# Substitutions in a minibinder against a sigma factor

The target is a sigma factor, or possibly one domain of it: MSNIESLEKFLKDYSCIDCKIRNLELEIEEFESTLITGVDTSREAISKTYKISSTVEDSTIRKEKLEKELNHLRFMKKKMDNVQSCLNEKEKTLLNIFMGISCNSGAAIKYNVTEQTICTWKRKLLIKISNLVYFKESLKIS

The starting binder is: PSAMEILRRMLRAADRLDPDQSRRVKAIIRRAMREGLHSSQELSDFMLEIVDVLGPGGKEVFDLLMEFNLALNQ

Modelled complex:
Amino acid sequence: MSNIESLEKFLKDYSCIDCKIRNLELEIEEFESTLITGVDTSREAISKTYKISSTVEDSTIRKEKLEKELNHLRFMKKKMDNVQSCLNEKEKTLLNIFMGISCNSGAAIKYNVTEQTICTWKRKLLIKISNLVYFKESLKIS
Amino acid sequence: PSAMEILRRMLRAADRLDPDQSRRVKAIIRRAMREGLHSSQELSDFMLEIVDVLGPGGKEVFDLLMEFNLALNQ
């Protein structure tokens, strides 16, 4: 996946990041509830005995995977929130286009410019966001 | 690919731009190749200068510009 495709995907995913975090939090809560309640109501004692050792180990592994994914999403959100704190109002409007919330023509009307001007502004914003997301070092090409 | 190779690819991609845009973009790239880019500010100025020249047909050059930025920063 190219640098631009990866960055654009990251921005598009950000529009739903709070919802994804909340849904994952609910998955963890439902998993813990189902482990306690659902197992007791739906399984025979012999089946439960055989599965207790394996089920506890499987539950620990699955819970760790869910928590790892949750921590990843929270990290992604913190990173993008930091990026937003560095943007002015025009740049935040342009960010909404990358997130799929608004469109080029709407922004062009709002700022009384051509869509080509919006395209140029979007390119400059991608450069700014890329520079905020990736670590910078001193450069020499020769 | 190396940062220098990406710049060479940008020169070739610039041939597919409008003639005036092609001339202006190539001049910017050749200056960077000749003089070097020695700071994050110089890199930023270089990238913004190119973006200001690009028109609707500039996607290929812009994509390579973003790859160049990544190659220098990692």

Every structure and outcome below is a computed prediction, and none has been tested in the laboratory.

## Round 1: L48D + E49R + A71V

Problem: How does the starting binder fare with L48D + E49R + A71V, in helices 3 and 4?

Solution: It ranks lower, so the starting binder remains the parent sequence, the best design so far and the base for each new round. Binder Asp48 lies against target Lys124, as Leu48 did, but forms no salt bridge despite the opposite charge. Binder positions 49 and 71 make no lasting contact before or after, while Asn73 trades its hydrogen bond with target Lys136 for one with Asn131. These contacts offer no clear cause.

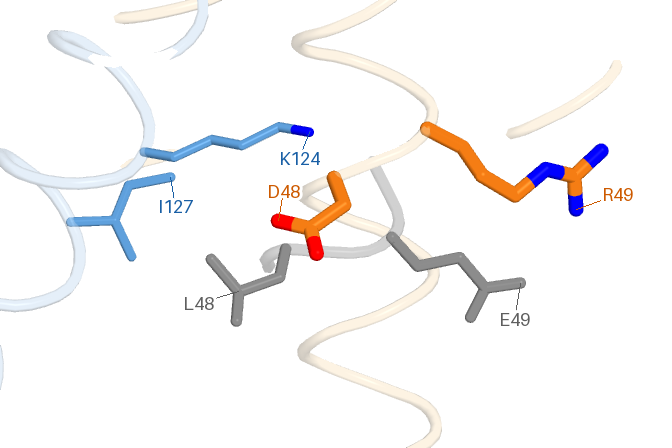
L48D + E49R beside target Lys124 and Ile127, with old side chains gray, new ones orange and target residues blue. These views use one predicted model apiece and draw its polar contacts as dashes; the description keeps to bonds found in a majority of the models.

## Round 2: S40N + L43I + L54Q

Problem: What follows from S40N + L43I + L54Q, all in helix 3?

Solution: The variant comes out far behind and cannot be placed reliably on the target. In the parent sequence, Leu43 rests on target Leu139, while Ser40 and Leu54 only graze the target. Reshaping the Leu43 contact or making position 54 polar may be costly, but the effects cannot be separated.

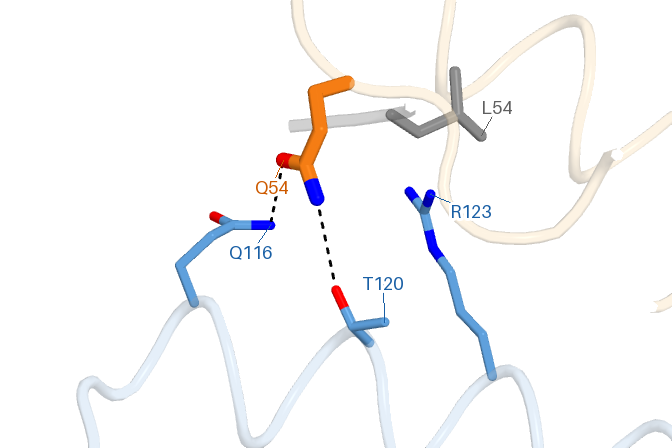
L54Q near target Gln116, Thr120 and Arg123.

## Round 3: D63T + N73L

Problem: Where does D63T + N73L, in helix 4, place the design?

Solution: It ranks higher and becomes the parent sequence. Binder Leu73 gives up the asparagine's hydrogen bond to target Lys136 and lies against both Tyr134 and Lys136, whose ring and carbon chain plausibly suit a nonpolar neighbor. Binder Thr63 has less contact with target Ile4 than Asp63 had. Elsewhere, the backbones of binder Pro56 and Gly57 gain hydrogen bonds to target Arg123. Either substitution could be responsible.

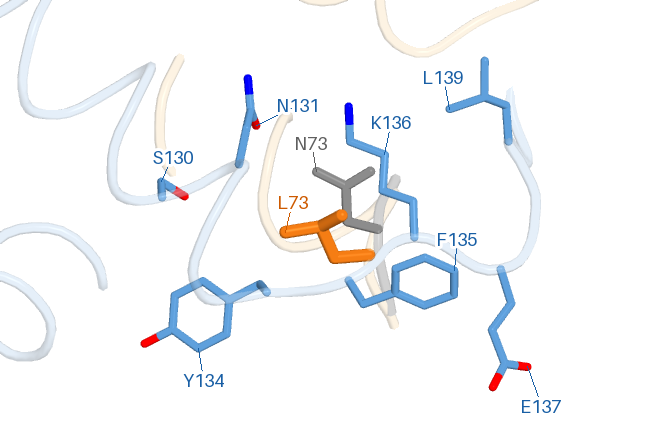
N73L among target Ser130, Asn131, Tyr134 and Lys136.

## Round 4: L37T + F62S

Problem: What does L37T + F62S, in a loop and helix 4, do to the ranking?

Solution: The design ranks far lower, with no dependable bound arrangement. Binder Leu37 had covered target Ile141, and Phe62 had sat against target Ile4 and Arg123. Smaller polar side chains probably cannot replace that nonpolar packing.

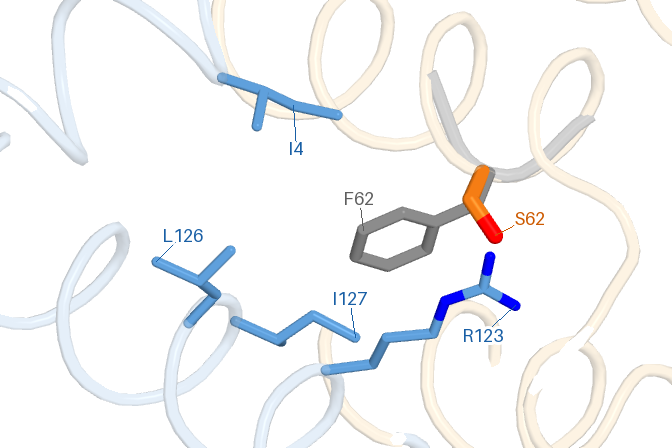
F62S overlaid on the parent sequence's pose, with target Ile4, Arg123, Leu126 and Ile127.

## Round 5: S39V + F62Q

Problem: How does S39V + F62Q, in a loop and helix 4, compare with the parent sequence?

Solution: It falls far behind, and its placement is uncertain. Binder Ser39 only brushed target Leu139, so suspicion falls more on losing the Phe62 ring from target Ile4 and Arg123. Glutamine has length but no broad hydrophobic face.

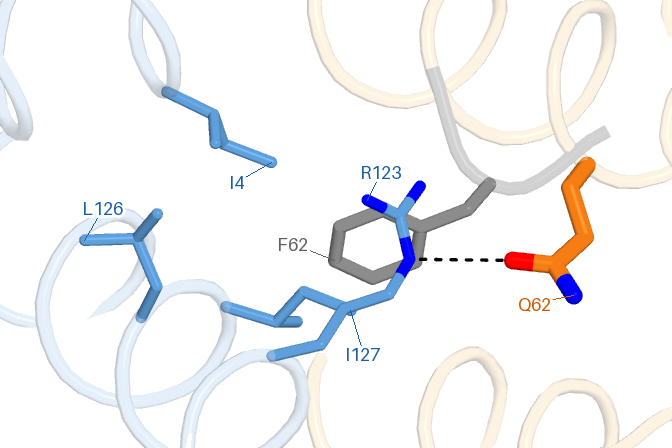
F62Q with target Ile4, Arg123, Leu126 and Ile127.

## Round 6: V51H + D52N

Problem: What happens when helix 3 takes V51H + D52N?

Solution: The result ranks far lower and yields no trustworthy complex. Both original binder residues engaged target Lys124, Val51 by packing and Asp52 through a salt bridge. Asparagine removes the charge and histidine adds polar bulk, so either could disturb the fit around that lysine.

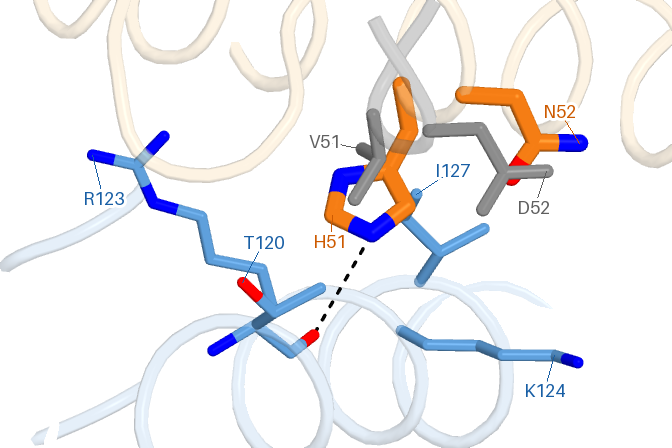
V51H + D52N beside target Thr120, Arg123, Lys124 and Ile127.

## Round 7: E35D + T63D + L73N

Problem: Which way does E35D + T63D + L73N, in helices 2 and 4, move the design?

Solution: It comes out behind in the prediction. The substitutions undo round 3 and alter binder position 35, which has no regular target contact. Binder Asp63 again packs against target Ile4, and Asn73 still meets target Tyr134 and Lys136, but the backbone bonds from binder Pro56 and Gly57 to target Arg123 disappear. This supports keeping Thr63 and Leu73 as a pair.

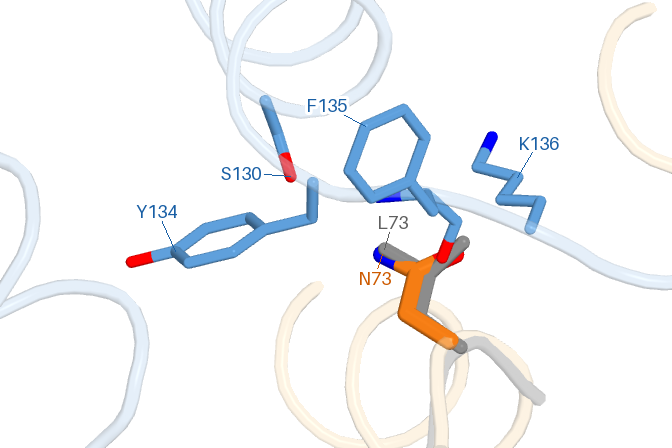
L73N near target Ser130, Tyr134, Phe135 and Lys136.

## Round 8: D52S + F62A + L70F

Problem: What is the effect of D52S + F62A + L70F, across helices 3 and 4?

Solution: The variant ranks far lower, without a settled position on the target. It removes the charge that paired with target Lys124 and the ring that met Ile4 and Arg123. It also enlarges binder Leu70, which lay against target Asn3 and Tyr134. Any of these could contribute.

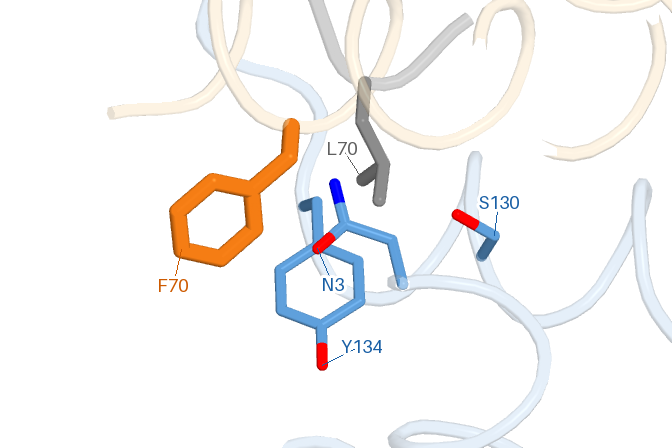
L70F beside target Asn3, Ser130 and Tyr134.

## Round 9: L48Y + N69D

Problem: How does L48Y + N69D, in helices 3 and 4, turn out?

Solution: It lands far behind, and no reliable complex emerges. Binder Leu48 had packed against target Lys124, and Asn69 had hydrogen-bonded to target Ser130 and Asn131. Tyrosine may fit the first site poorly, while aspartate adds charge and loses the amide's ability to donate hydrogen bonds.

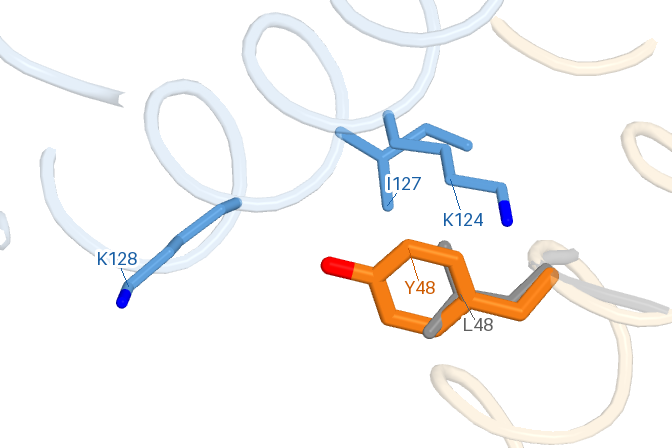
L48Y overlaid on the parent sequence's pose, with target Lys124, Ile127 and Lys128.

## Round 10: S40T + T63V + F68N

Problem: Where does S40T + T63V + F68N, in helices 3 and 4, rank?

Solution: It ranks far lower, with its docking unresolved. Binder Ser40, Thr63 and Phe68 made only glancing contacts, the last with target Ile141, so the interface does not explain the size of the drop. Phe68 might help support the binder's own fold.

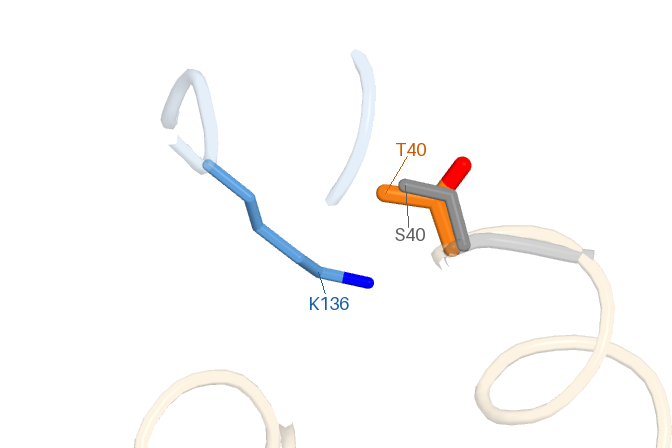
S40T overlaid on the parent sequence's pose, near target Lys136.

## Round 11: F62L + L72D

Problem: What comes of F62L + L72D, both in helix 4?

Solution: The design comes out far behind and cannot be positioned with confidence. Leucine keeps binder position 62 hydrophobic but offers target Ile4 and Arg123 no ring. Aspartate puts a charge where binder Leu72 met nonpolar target Ile141. Both are plausible costs.

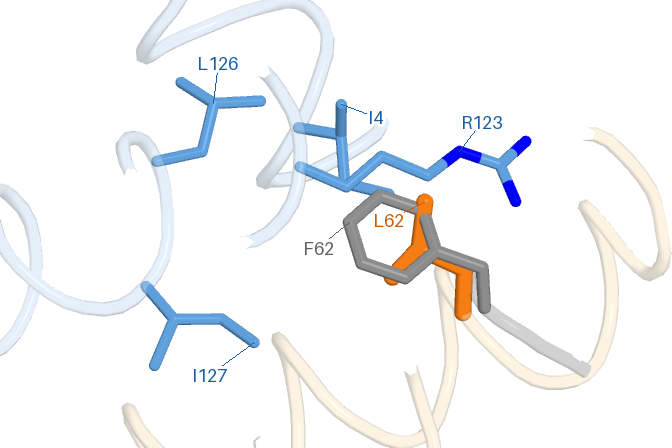
F62L with target Ile4, Arg123, Leu126 and Ile127.

## Round 12: F62W + A71Q

Problem: How does the design respond to F62W + A71Q in helix 4?

Solution: It comes out ahead, and both substitutions are carried forward. Binder Trp62 keeps the contacts with target Ile4 and Arg123 and also reaches Ile127, suggesting that the larger ring fills this site better. Binder Gln71 grazes target Asn3, where alanine had no lasting contact, so it may contribute too. Binder Leu70, Leu73 and Gln74 gain packing against target Ile4, Ser130 and Tyr134, respectively.

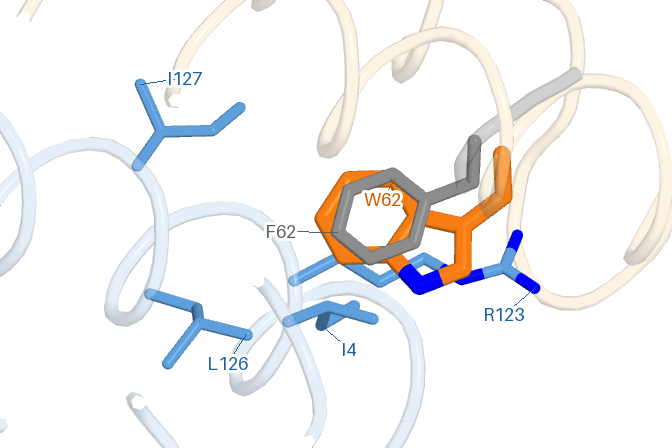
F62W with target Ile4, Arg123, Leu126 and Ile127.

## Round 13: S40R + L43F + L70Y

Problem: What does S40R + L43F + L70Y, in helices 3 and 4, bring?

Solution: The variant ranks far lower. Binder Arg40 picks up target Phe135, but Phe43 loses the leucine's contact with target Leu139. Binder Tyr70 retains only target Asn3, whereas Leu70 also met Ile4 and Tyr134. Aromatic rings may fit these leucine sites poorly.

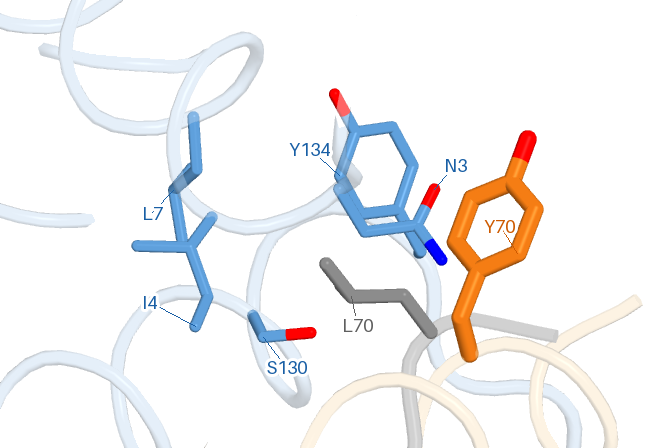
L70Y among target Asn3, Ile4, Leu7 and Tyr134.

## Round 14: P56G + N69Y

Problem: How does P56G + N69Y, in a loop and helix 4, fare?

Solution: It ranks about level, and the parent sequence stays. Binder Gly56 loses the proline's packing against target Gln116, keeps the backbone bond to Arg123 and adds one to Thr120. Binder Tyr69 trades a hydrogen bond to target Ser130 for one to the Ile127 backbone, and lies against both residues. Gains and losses may cancel.

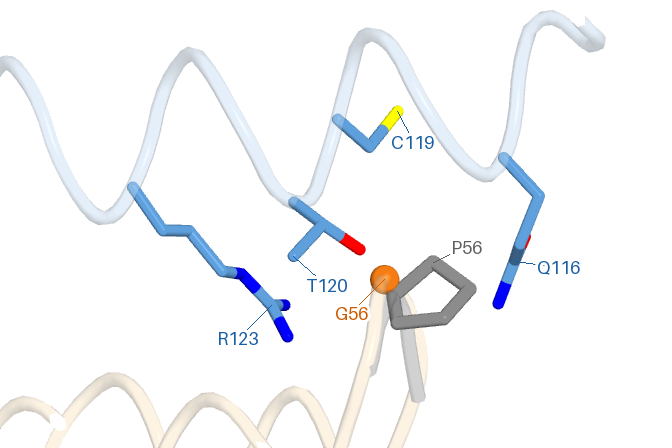
P56G near target Gln116, Cys119, Thr120 and Arg123.

## Round 15: S39M + V51Y + F68Y

Problem: What results from S39M + V51Y + F68Y, in a loop and helices 3 and 4?

Solution: The design drops far behind, with no credible placement. Binder Ser39 had skimmed target Leu139, while Val51 and Phe68 had packed against target Lys124 and Ile141, respectively. As with histidine in round 6, a ring at position 51 may be too bulky, though neither round isolates it.

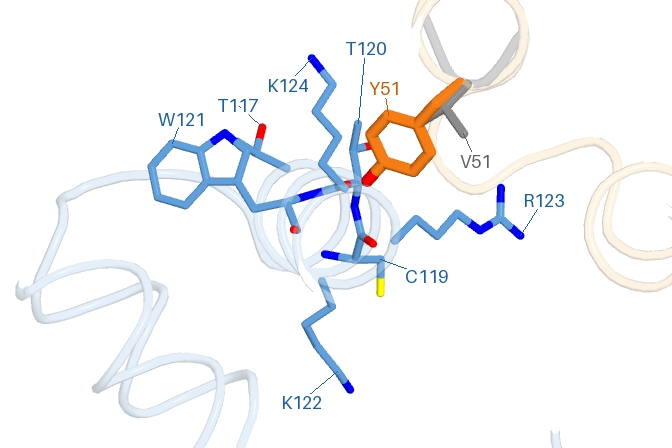
V51Y overlaid on the parent sequence's pose, near target Thr120, Arg123 and Lys124.

## Round 16: D18E + H38N + L48E

Problem: Where does D18E + H38N + L48E, in loops and helix 3, leave the design?

Solution: It ranks far lower. Binder position 18 still has no stable target contact, and position 38 remains marginal near target Leu139. The clearest loss is that binder Glu48 only brushes target Lys124, where leucine packed against it. As in round 1, an acid here forms no salt bridge, suggesting that nonpolar contact is more useful.

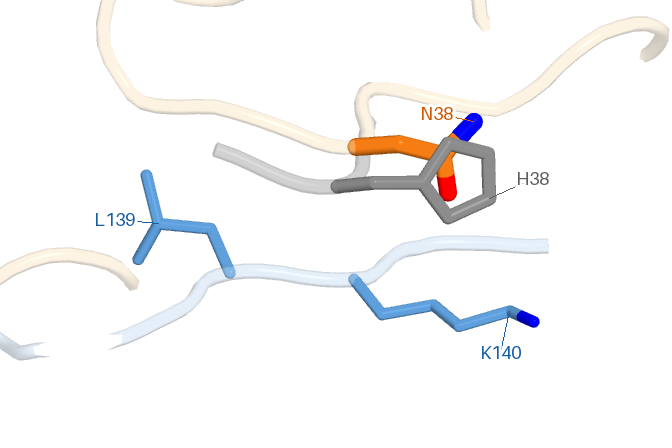
H38N beside target Leu139 and Lys140.

## Round 17: P56G + G58P + N69Y

Problem: What happens with P56G + G58P + N69Y, in helix 4 and the loop before it?

Solution: The variant ranks higher and becomes the parent sequence. It differs from round 14 only by G58P, which therefore earns the credit in this combination. Binder Pro58 merely grazes target Arg123, where glycine had no regular contact, so it may act by stiffening the loop. The backbone of binder Gly56 bonds to target Thr120, while Tyr69 packs against target Ile127 and hydrogen-bonds to Asn131 in place of Ser130. Farther away, binder Leu37 gains a backbone bond with target Ile141, though binder Leu43 and Phe68 lose their packing against target Leu139 and Ile141.

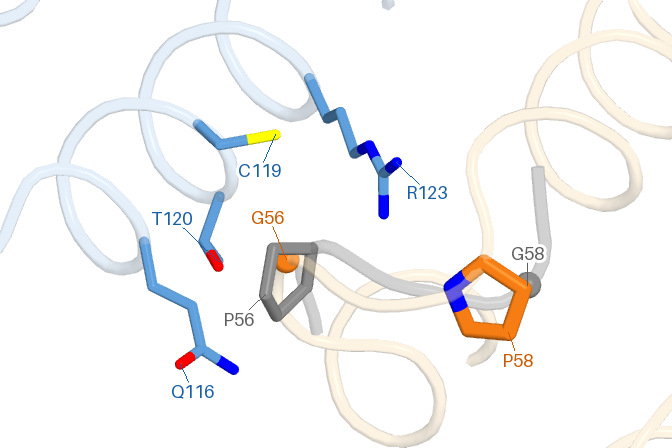
P56G + G58P near target Gln116, Cys119, Thr120 and Arg123.

## Round 18: M4I + L48R

Problem: How does M4I + L48R, in helices 1 and 3, compare?

Solution: It comes out far behind, and its position on the target is unclear. Binder Met4 had only slight contact with target Ser142, whereas Leu48 lay against target Lys124 and Ile127. Arginine probably spoils that nonpolar packing and may also repel the lysine.

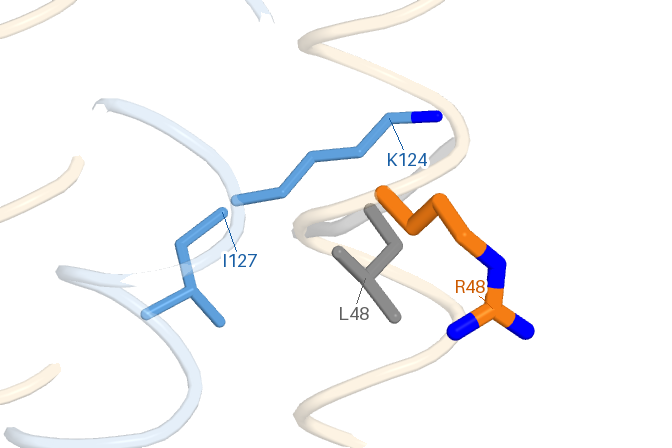
L48R overlaid on the parent sequence's pose, with target Lys124 and Ile127.

## The final design: P56G + G58P + F62W + D63T + N69Y + A71Q + N73L

The best design comes from round 17 and includes the substitutions of rounds 3 and 12. It ranks far higher than the start, and its interface is predicted with confidence.

Its sequence is: PSAMEILRRMLRAADRLDPDQSRRVKAIIRRAMREGLHSSQELSDFMLEIVDVLGGGPKEVWTLLMEFYLQLLQ

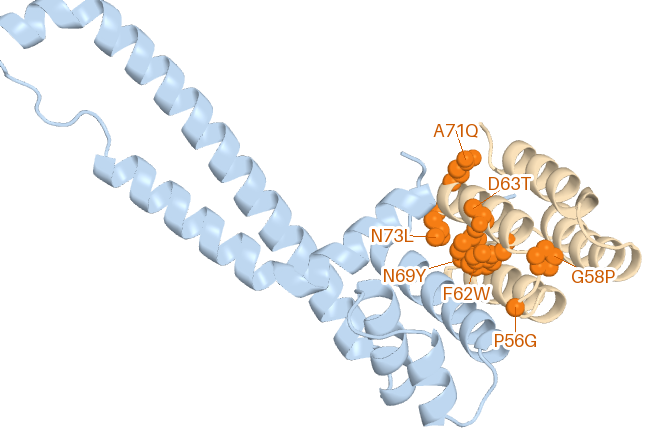
The final complex, with the target pale blue, the binder pale orange and side chains that differ from the start as orange spheres.

## What this target wants from a binder

The predictions favor hydrophobic cover around target Ile127, supplied by binder Met47, Leu48, Val51, Trp62, Met66 and Tyr69. Position 62 appears to need a large aromatic ring. Target Lys124 seems best served by aliphatic side chains at binder positions 48 and 51, with the negative charge at position 52.

The binder loop from Gly55 to Gly57 offers backbone hydrogen bonds to target Thr120 and Arg123, and Pro58 is favored alongside Gly56 and Tyr69. Leucines at binder positions 70 and 73 suit target Tyr134, while those at 37 and 72 cover target Ile141.

The predictions disfavor designs that shrink binder position 62, put charge or tyrosine at 48, remove the acid at 52, place rings at 43, 51 or 70, or make 37, 68 or 72 more polar. Each of these substitutions came with others, so the warnings for individual positions remain inferences.